Changes to an antibody Fv against a bacterial CsbD-like domain-containing protein

The target was a bacterial CsbD-like domain-containing protein, with the sequence: MNQSQIAGKWKEIKGEIRKAWGDLTDDQLEQTKGNMESISGLIQQKFGLTKEQASAKLNSVYSKFDSAAESAKDSLRKSNERDRDNLN

The starting Fv, numbered sequentially along its heavy and light chains, was: VH: EVQLVESGGGLVQPGGSLRLSCVASGLTVSSGAMSWVRQAPGKGLEWVSAIRRNPDNKYYSDSVKGRFTISRDSSMNTLYLQMDSLRVEDTAVYFCARDRYSSNSDYGLGPDGLGYWGQGTLVTVSS VL: QSVVTQPPSVSAAPGQKVTISCSGGSFDIEVFGVSWYQQLPGTAPKLLIYDDNKRPSGIPDRFSGSKSGTSATLDITGLQTGDEADYYCGTLGDGARSWVFGGGTKLTVL

Predicted complex (target, then binder):
């Protein structure tokens, strides 16, 4: 995904980022203004990831919203099963 | 060399309490995420609790919420697990574990796994 | 509750290859990846593989990991009798707040 695609889907992408990293607040993510570098920097600092790790993990999230969408939608549906099954 | 040494296990009656300690050397307990993981006899690994670099970020499995409290003492380089209202199903070897390389993170649970483990301390809850 | 599934046991002769699978918790495995742990009899777990396929220093390359979508595997080649152990996969759960382990796989070297 590119910056323009993230901006157009920001509400949904923010939701998936918070599902993956539940300790991120809505305010922290809104302060990135949907900027790809700022999102990556936030994840790197908060979770101790390298730039390369943060890019890879974020790309896994972003892939749910691109032209491989049928596979990503199935993966997203299965990921929502994790929330239903994981009642920590 | 990193070393994690658990202590404080023993035999206790249901409803009783124990405090487990994990003394670290070769790493600083406050610089990254620390976890407790238990293993009941003949069973698999079960994550119990974690405390992150920010000590306000403490998390518990549902099976222990409200009964167990994780904490640490930076001056003693020691992680603790206070276990109250113990039940027979809490019988296990309790391992202290450290998340791999999270020294600068606010939260500390990253994808690199639990890189360092102690040898465990046995807790037996029996009437 | 997220369930991460492993076969309960595998076996093979010395020198052979085994594959241990890890599946379930598909969002977590896909996003966070998988780590693998060896627990020799009577010992603490030891990290073998992190972030799907990376080896910590000191782990020989006959241990390798891979991931395809929501499923992960640990391959052990050139089996040795000292590889007889329980093997666990783990991933992050609950929005990266917890660890979730598979049920474990007992490897027997015949």
């Amino acid at each position: 995904m590119n910056q323009s695609q993230i901006a157009g889907k920001w509400k949904e992408i923010k939701g998936e980022i918070r599902k993956a990293w539940g300790d991120l607040t809505d305010d922290q993510l809104e302060q990135t203004k949907g900027n790809m570098e700022s999102i990556s920097g936030l994840i790197q600092q908060k979770f101790g990831l390298t730039k390369e790790q943060a890019s890879a993990k974020l790309n896994s999230v972003y892939s749910k919203f691109d032209s491989a969408a049928e596979s990503a939608k199935d993966s997203l549906r299965k990921s929502n099963e994790r929330d239903r099954d994981n009642l920590n | 060399e990193v070393q994690l040494v658990e202590s404080g296990g023993g035999l206790v009656q249901p409803g009783g309490s124990l405090r487990l300690s994990c003394v670290a050397s070769g790493l600083t307990v406050s610089s990254g995420a620390m976890s407790w993981v238990r293993q009941a006899p003949g069973k698999g690994l079960e994550w119990v609790s974690a405390i992150r670099r920010n000590p306000d970020n403490k998390y518990y499995s549902d099976s222990v919420k409200g009964r167990f409290t994780i904490s640490r003492d930076s001056s003693m380089n020691t992680l603790y697990l206070q276990m109250d209202s113990l039940r027979v199903e809490d019988t296990a070897v309790y391992f202290c574990a450290r998340d791999r390389y999270s020294s600068n993170s606010d939260y500390g649970l990253g994808p690199d796994g639990l890189g360092y483990w102690g040898q465990g301390t046995l807790v037996t809850v029996s009437s | 509750q997220s369930v991460v599934t492993q076969p309960p046991s595998v076996s093979a002769a010395p020198g052979q290859k085994v594959t241990i699978s890890c599946s379930g918790g598909s969002f977590d495995i896909e996003v966070f990846g998988v780590s693998w742990y060896q627990q020799l009899p009577g010992t603490a777990p030891k990290l073998l593989i992190y972030d799907d396929n990376k080896r910590p220093s000191g782990i020989p390359d006959r241990f390798s990991g891979s991931k395809s979508g929501t499923s992960a595997t640990l391959d052990i080649t050139g089996l040795q009798t000292g590889d007889e152990a329980d093997y666990y996969c783990g991933t992050l759960g609950d929005g990266a707040r917890s660890w979730v382990f598979g049920g474990g796989t007992k490897l027997t070297v015949l």

Nothing here rests on measurement, since every structure and effect was computed.

Trial 1 made heavy S105Y and light V31L, whose original residues rested against target F47 and V61, respectively. Applied to the starting design, the pair was predicted to be detrimental to binding. No reliable complex emerged. Either larger side chain may have fitted poorly, and the starting design remained the incumbent.

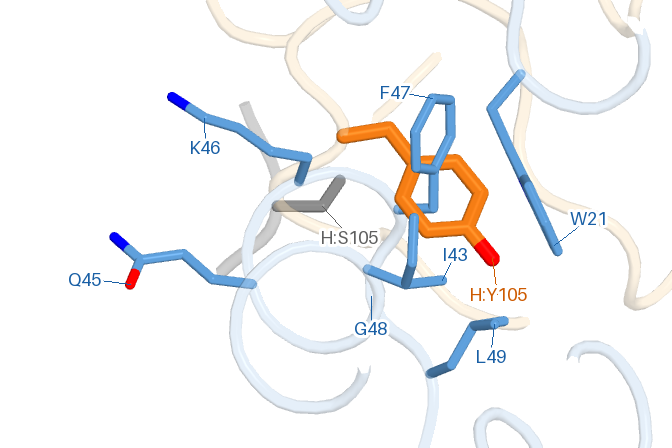
Heavy S105Y overlaid on the earlier pose near target K46 and F47, with the old side chain gray, the new one orange and target residues blue. In every panel, a dashed line is a polar contact in that particular model; only those that persist from model to model count as bonds in the text.

Trial 2 made heavy Y107K. This CDR-H3 tyrosine lay against target D23, K46 and F47 and shared a main-chain hydrogen bond with K46. What the change did in the model was reduce binding. The placement became uncertain, perhaps because lysine removed a broad ring and brought positive charge near K46.

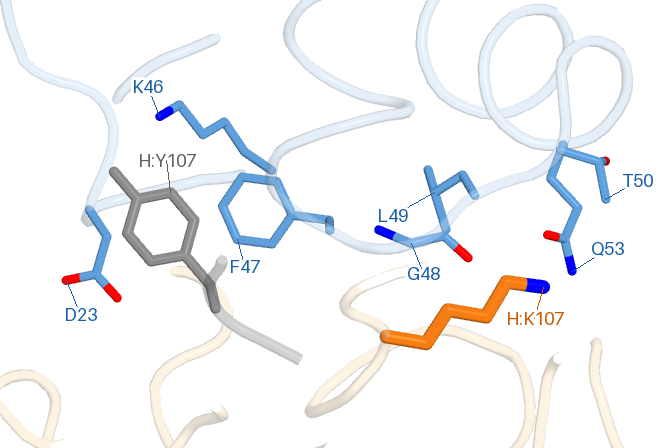
Heavy Y107K overlaid on the earlier pose near target D23, K46 and F47.

Trial 3 combined heavy Y107K with light D28Q, at a CDR-L1 position with no lasting target contact. The pair appeared to impair predicted binding. The complex was again unresolved, and losing the tyrosine seemed explanation enough.

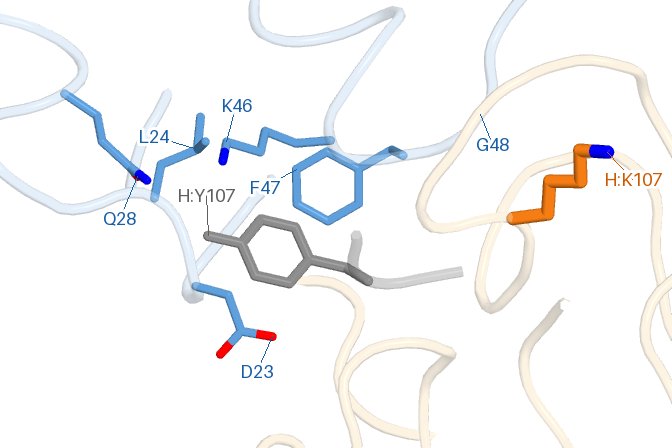
Heavy Y107K overlaid on the earlier pose among target D23, Q28, K46 and F47.

Trial 4 made heavy L109G and light E30D. The leucine had no persistent contact, while the glutamate formed a salt bridge with target K64. After these changes, the binder showed a loss in predicted affinity relative to the incumbent. It had no dependable pose. Glycine may have loosened CDR-H3, but the two effects could not be separated.

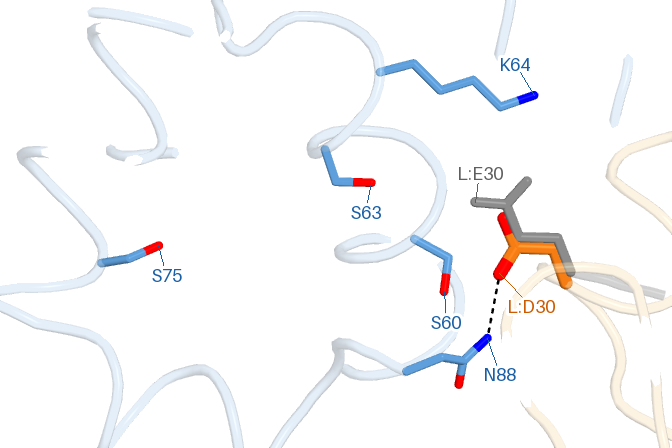
Light E30D with target S60, S63 and K64.

Trial 5 made heavy Y101N and light D28Q. The tyrosine only grazed target G48, and the aspartate made no stable contact. The pair was predicted to be beneficial for binding and became the incumbent. Heavy N101 brushed target F47 and G48, while light Q28 still did not engage the target, so the contacts did not explain the gain.

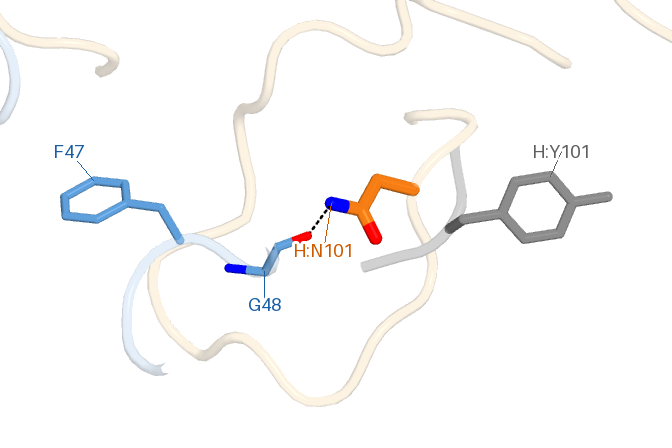
Heavy Y101N with target F47 and G48.

Trial 6 made heavy D99L/D112N in CDR-H3. D99 had no regular target contact, and D112 hydrogen-bonded to target Q53. What the pair did was reduce computed binding sharply. No credible pose was found. Asparagine can still form hydrogen bonds, so the lost charges or an altered loop shape may have been responsible.

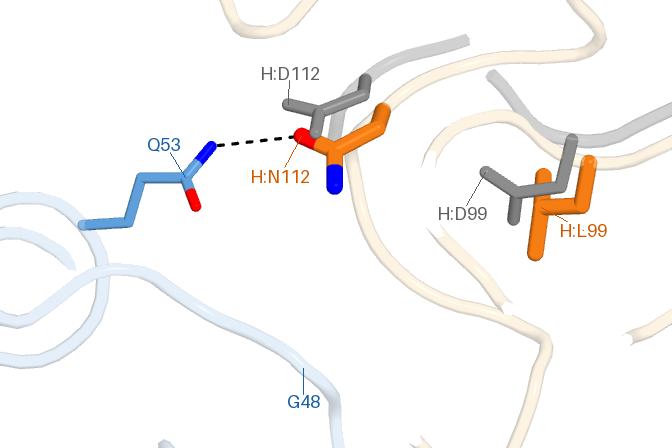
Heavy D99L/D112N with target G48 and Q53.

Trial 7 made heavy D112S and light V31Y. The aspartate bonded to target Q53, and the valine sat against target W21 and V61. The pair appeared to impair predicted binding severely. The binder could not be placed with confidence. Serine may have fallen short of Q53, or tyrosine may have crowded the valine's hydrophobic site.

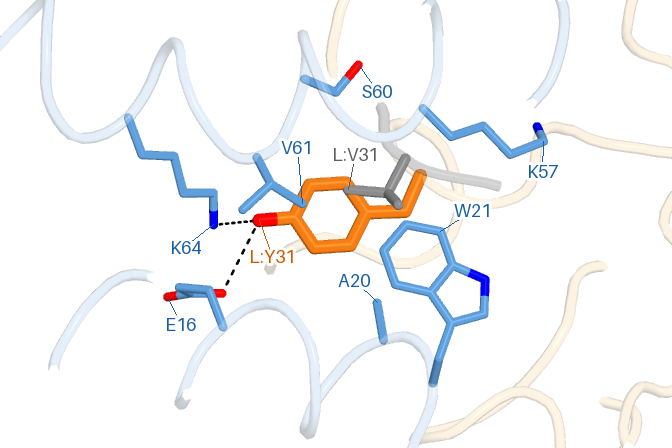
Light V31Y with target A20, W21, K57 and V61.

Trial 8 made heavy Y59F and light R97Y. The tyrosine hydrogen-bonded to target D23, while the arginine formed a salt bridge with D23, lay against target G22 and bonded to its backbone. Afterwards, the binder showed lower predicted affinity than the incumbent. Light Y97 kept the G22 contacts, and light G95 gained a main-chain bond to target K19, but neither new residue held D23. The lost salt bridge was a plausible cause, though it was not tested alone.

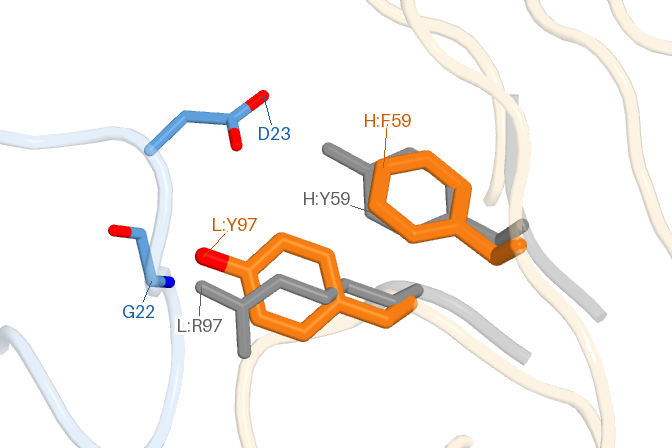
Light R97Y and heavy Y59F with target G22 and D23.

Trial 9 made heavy D106Q and light R97S. The aspartate lightly touched target K46, and the arginine engaged target G22 and D23. The pair was predicted to be highly detrimental to binding. No trustworthy complex formed. Each change removed a charge opposite to that of its target neighbor, which probably weakened the attraction.

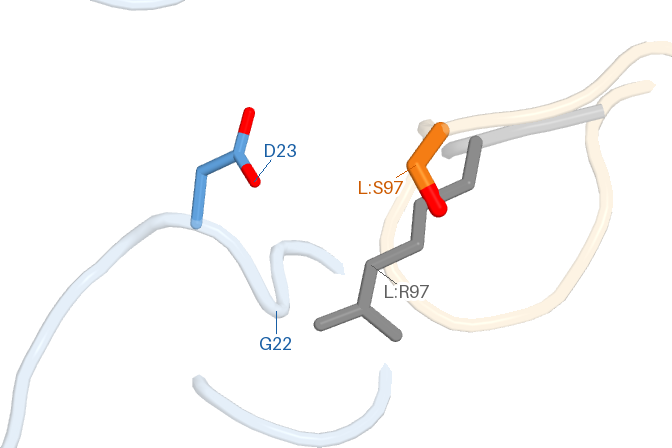
Light R97S with target G22 and D23.

Trial 10 made heavy Y59L, replacing the CDR-H2 tyrosine that hydrogen-bonded to target D23. What this change did was boost predicted binding, and it joined the incumbent. The leucine made no lasting target contact, and light F27 lost its packing against target K64. The contacts left the gain unexplained, but the tyrosine's bond was evidently dispensable, which pointed toward light R97Y as the cost in trial 8.

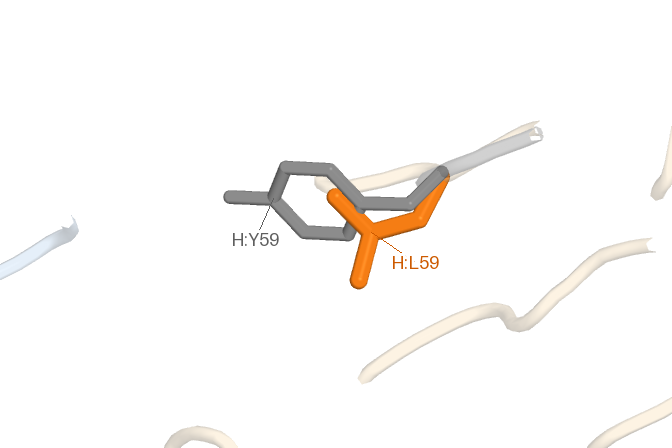
Heavy Y59L, with the old binder overlaid on the new pose and no target residue near enough to draw.

Trial 11 made heavy P111S and light G33A. The proline nestled against target L49 and K57, and the glycine skimmed K57. The pair appeared to impair modelled binding greatly. The pose was left undetermined. Serine lacks proline's rigidity and nonpolar surface, and even a methyl group may have been unwelcome at light position 33.

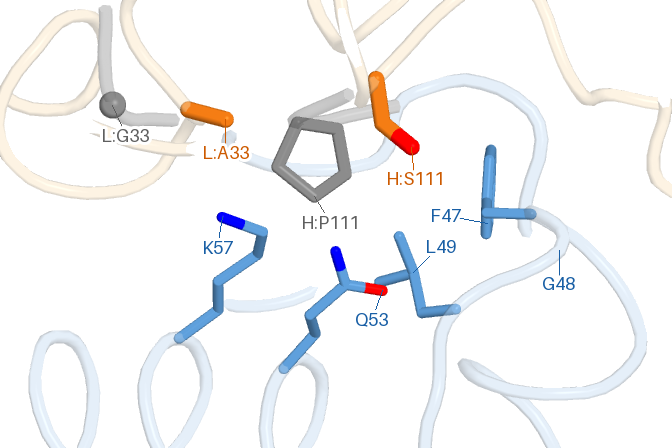
Heavy P111S and light G33A with target L49, Q53 and K57.

Trial 12 made heavy Y107V, at the tyrosine spanning target D23, K46 and F47. After this change, the binder showed a large loss in predicted affinity. Valine touched the same residues and kept the main-chain bond, but heavy D106 lost a salt bridge with K46. Together with the lysine result, this suggested that the ring supplied packing area and loop support that neither replacement could match.

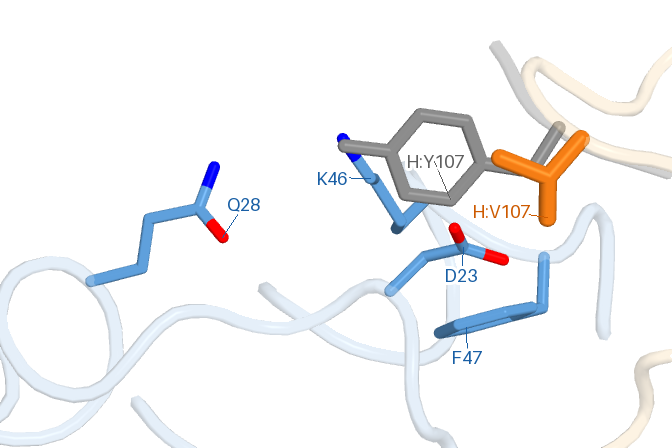
Heavy Y107V with target D23, Q28, K46 and F47.

Trial 13 made heavy N101D and light G33R, at residues that just reached target G48 and K57, respectively. The pair was predicted to be strongly detrimental to binding. No convincing pose resulted. Arginine would have put bulk and like charge beside K57, although the new aspartate could also have contributed.

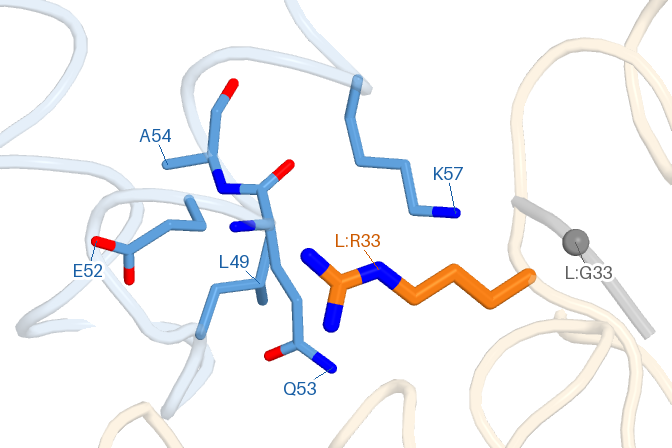
Light G33R overlaid on the earlier pose near target L49, Q53 and K57.

Trial 14 made heavy S105I/D112I, where serine lay on target F47 and aspartate bonded to target Q53. What the pair did was reduce predicted binding steeply. The complex could not be modelled reliably. Isoleucine's side chain could not replace the bond to Q53, and its branching may have strained the loop at either position.

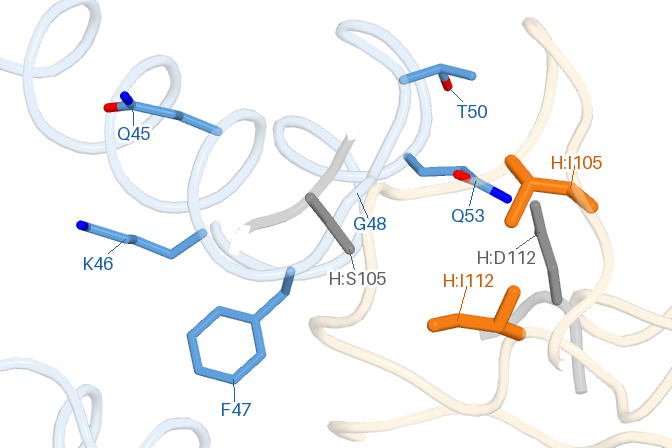
Heavy S105I/D112I overlaid on the earlier pose near target K46, F47 and Q53.

Trial 15 made heavy D112E and light S26N. The aspartate was the partner of target Q53, and the serine had no consistent contact. The pair appeared to impair computed binding substantially. Heavy E112 only grazed Q53, and light N26 stayed clear of the target. Light F32 gained packing on target W21, but light A96 lost its main-chain bond to target A20. Since the charge was preserved, side-chain length at heavy 112 probably mattered.

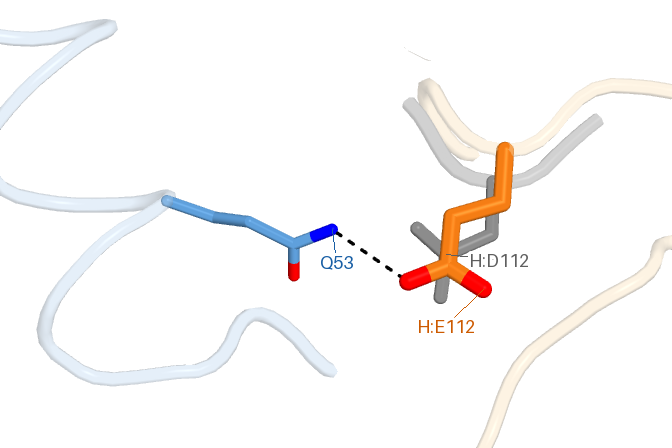
Heavy D112E with target Q53.

Trial 16 made heavy S105R and light A96S. Both original residues touched target F47, and the alanine also shared a main-chain bond with target A20. Afterwards, the binder showed approximate parity in predicted affinity with the incumbent, which was retained. Heavy R105 lay on F47 and bonded to its backbone, and light S96 added a bond to the A20 backbone. Heavy Y107 reached target L24 and Q28, and light F27 regained target K64. The loss of light A96's packing and of the bond from light D51 to target Q53 may have offset these additions.

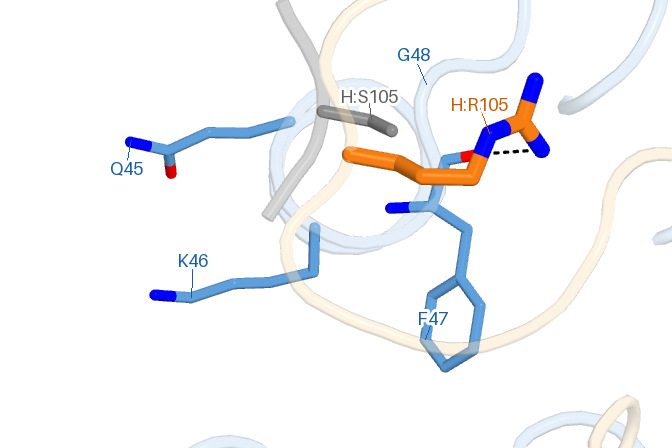
Heavy S105R with target Q45, K46, F47 and G48.

Trial 17 made heavy L109E and light D52K. The leucine brushed target F47, and the CDR-L2 aspartate had no sustained contact. The pair was predicted to be very detrimental to binding. No firm placement was obtained. The lysine may have been repelled by target K57, or CDR-H3 may have depended on its leucine for shape.

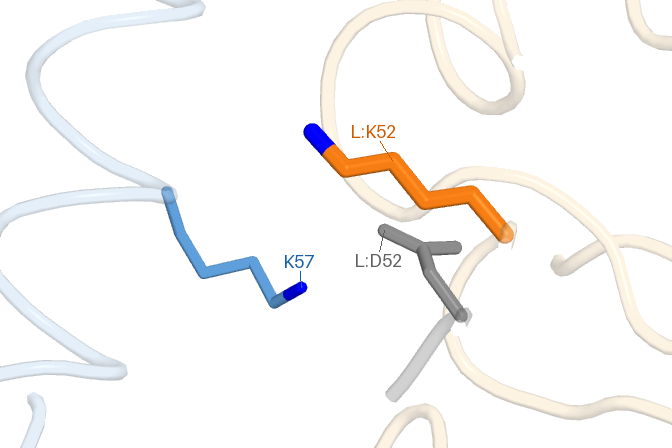
Light D52K with target K57.

Trial 18 made light E30D/F32L. In the incumbent, the glutamate's backbone bonded to target S60, and the phenylalanine rested on target A20. What the pair did was boost predicted binding, and it was kept. Light D30 formed a salt bridge with target K64, and light L32 lay against both A20 and W21, although heavy D106 lost packing against target K46. The smaller side chains may have seated CDR-L1 more closely. Neither could be credited alone, but E30D's part in trial 4 had evidently not ruled it out.

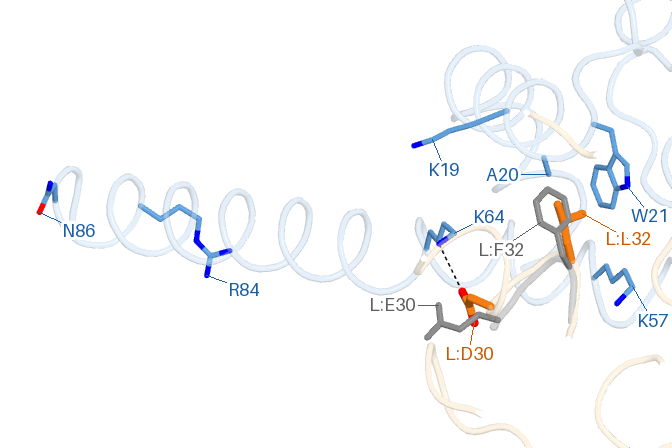
Light E30D/F32L with target A20, W21, K57 and K64.

The best design carried heavy Y59L/Y101N and light D28Q/E30D/F32L. It was predicted to bind far better than the start, through a confidently modelled interface, and its sequence was: VH: EVQLVESGGGLVQPGGSLRLSCVASGLTVSSGAMSWVRQAPGKGLEWVSAIRRNPDNKLYSDSVKGRFTISRDSSMNTLYLQMDSLRVEDTAVYFCARDRNSSNSDYGLGPDGLGYWGQGTLVTVSS VL: QSVVTQPPSVSAAPGQKVTISCSGGSFQIDVLGVSWYQQLPGTAPKLLIYDDNKRPSGIPDRFSGSKSGTSATLDITGLQTGDEADYYCGTLGDGARSWVFGGGTKLTVL

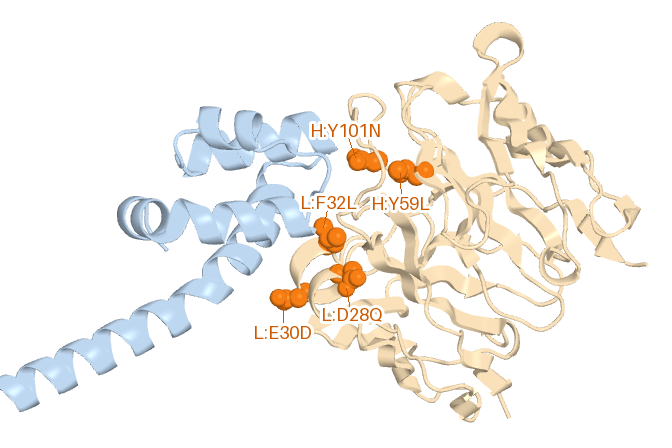
The whole final complex, with the target pale blue, the binder pale orange and side chains that differ from the start as orange spheres.

Overall, the predictions favored a binder that met the target's lysines with acids and covered its nonpolar patches. Heavy D106, light D51 and light D30 paired with target K46, K57 and K64, while heavy R52 paired with target D23. Heavy Y107 and P111 covered the stretch from target K46 to L49, and light F27, V31 and L32 covered target A20, W21 and V61. Light G95 and A96 added main-chain bonds to target G22 and A20. The clearest preferences were for a broad aromatic ring at heavy 107 and for leucine over tyrosine at heavy 59.

Evidence from paired changes was less certain, but it favored aspartate at heavy 112 facing target Q53, arginine at light 97 beside target D23, and compact hydrophobic residues at light 31 and 32. It also argued against replacing heavy L109, heavy P111 or light G33, and against adding positive charge near the target's lysines.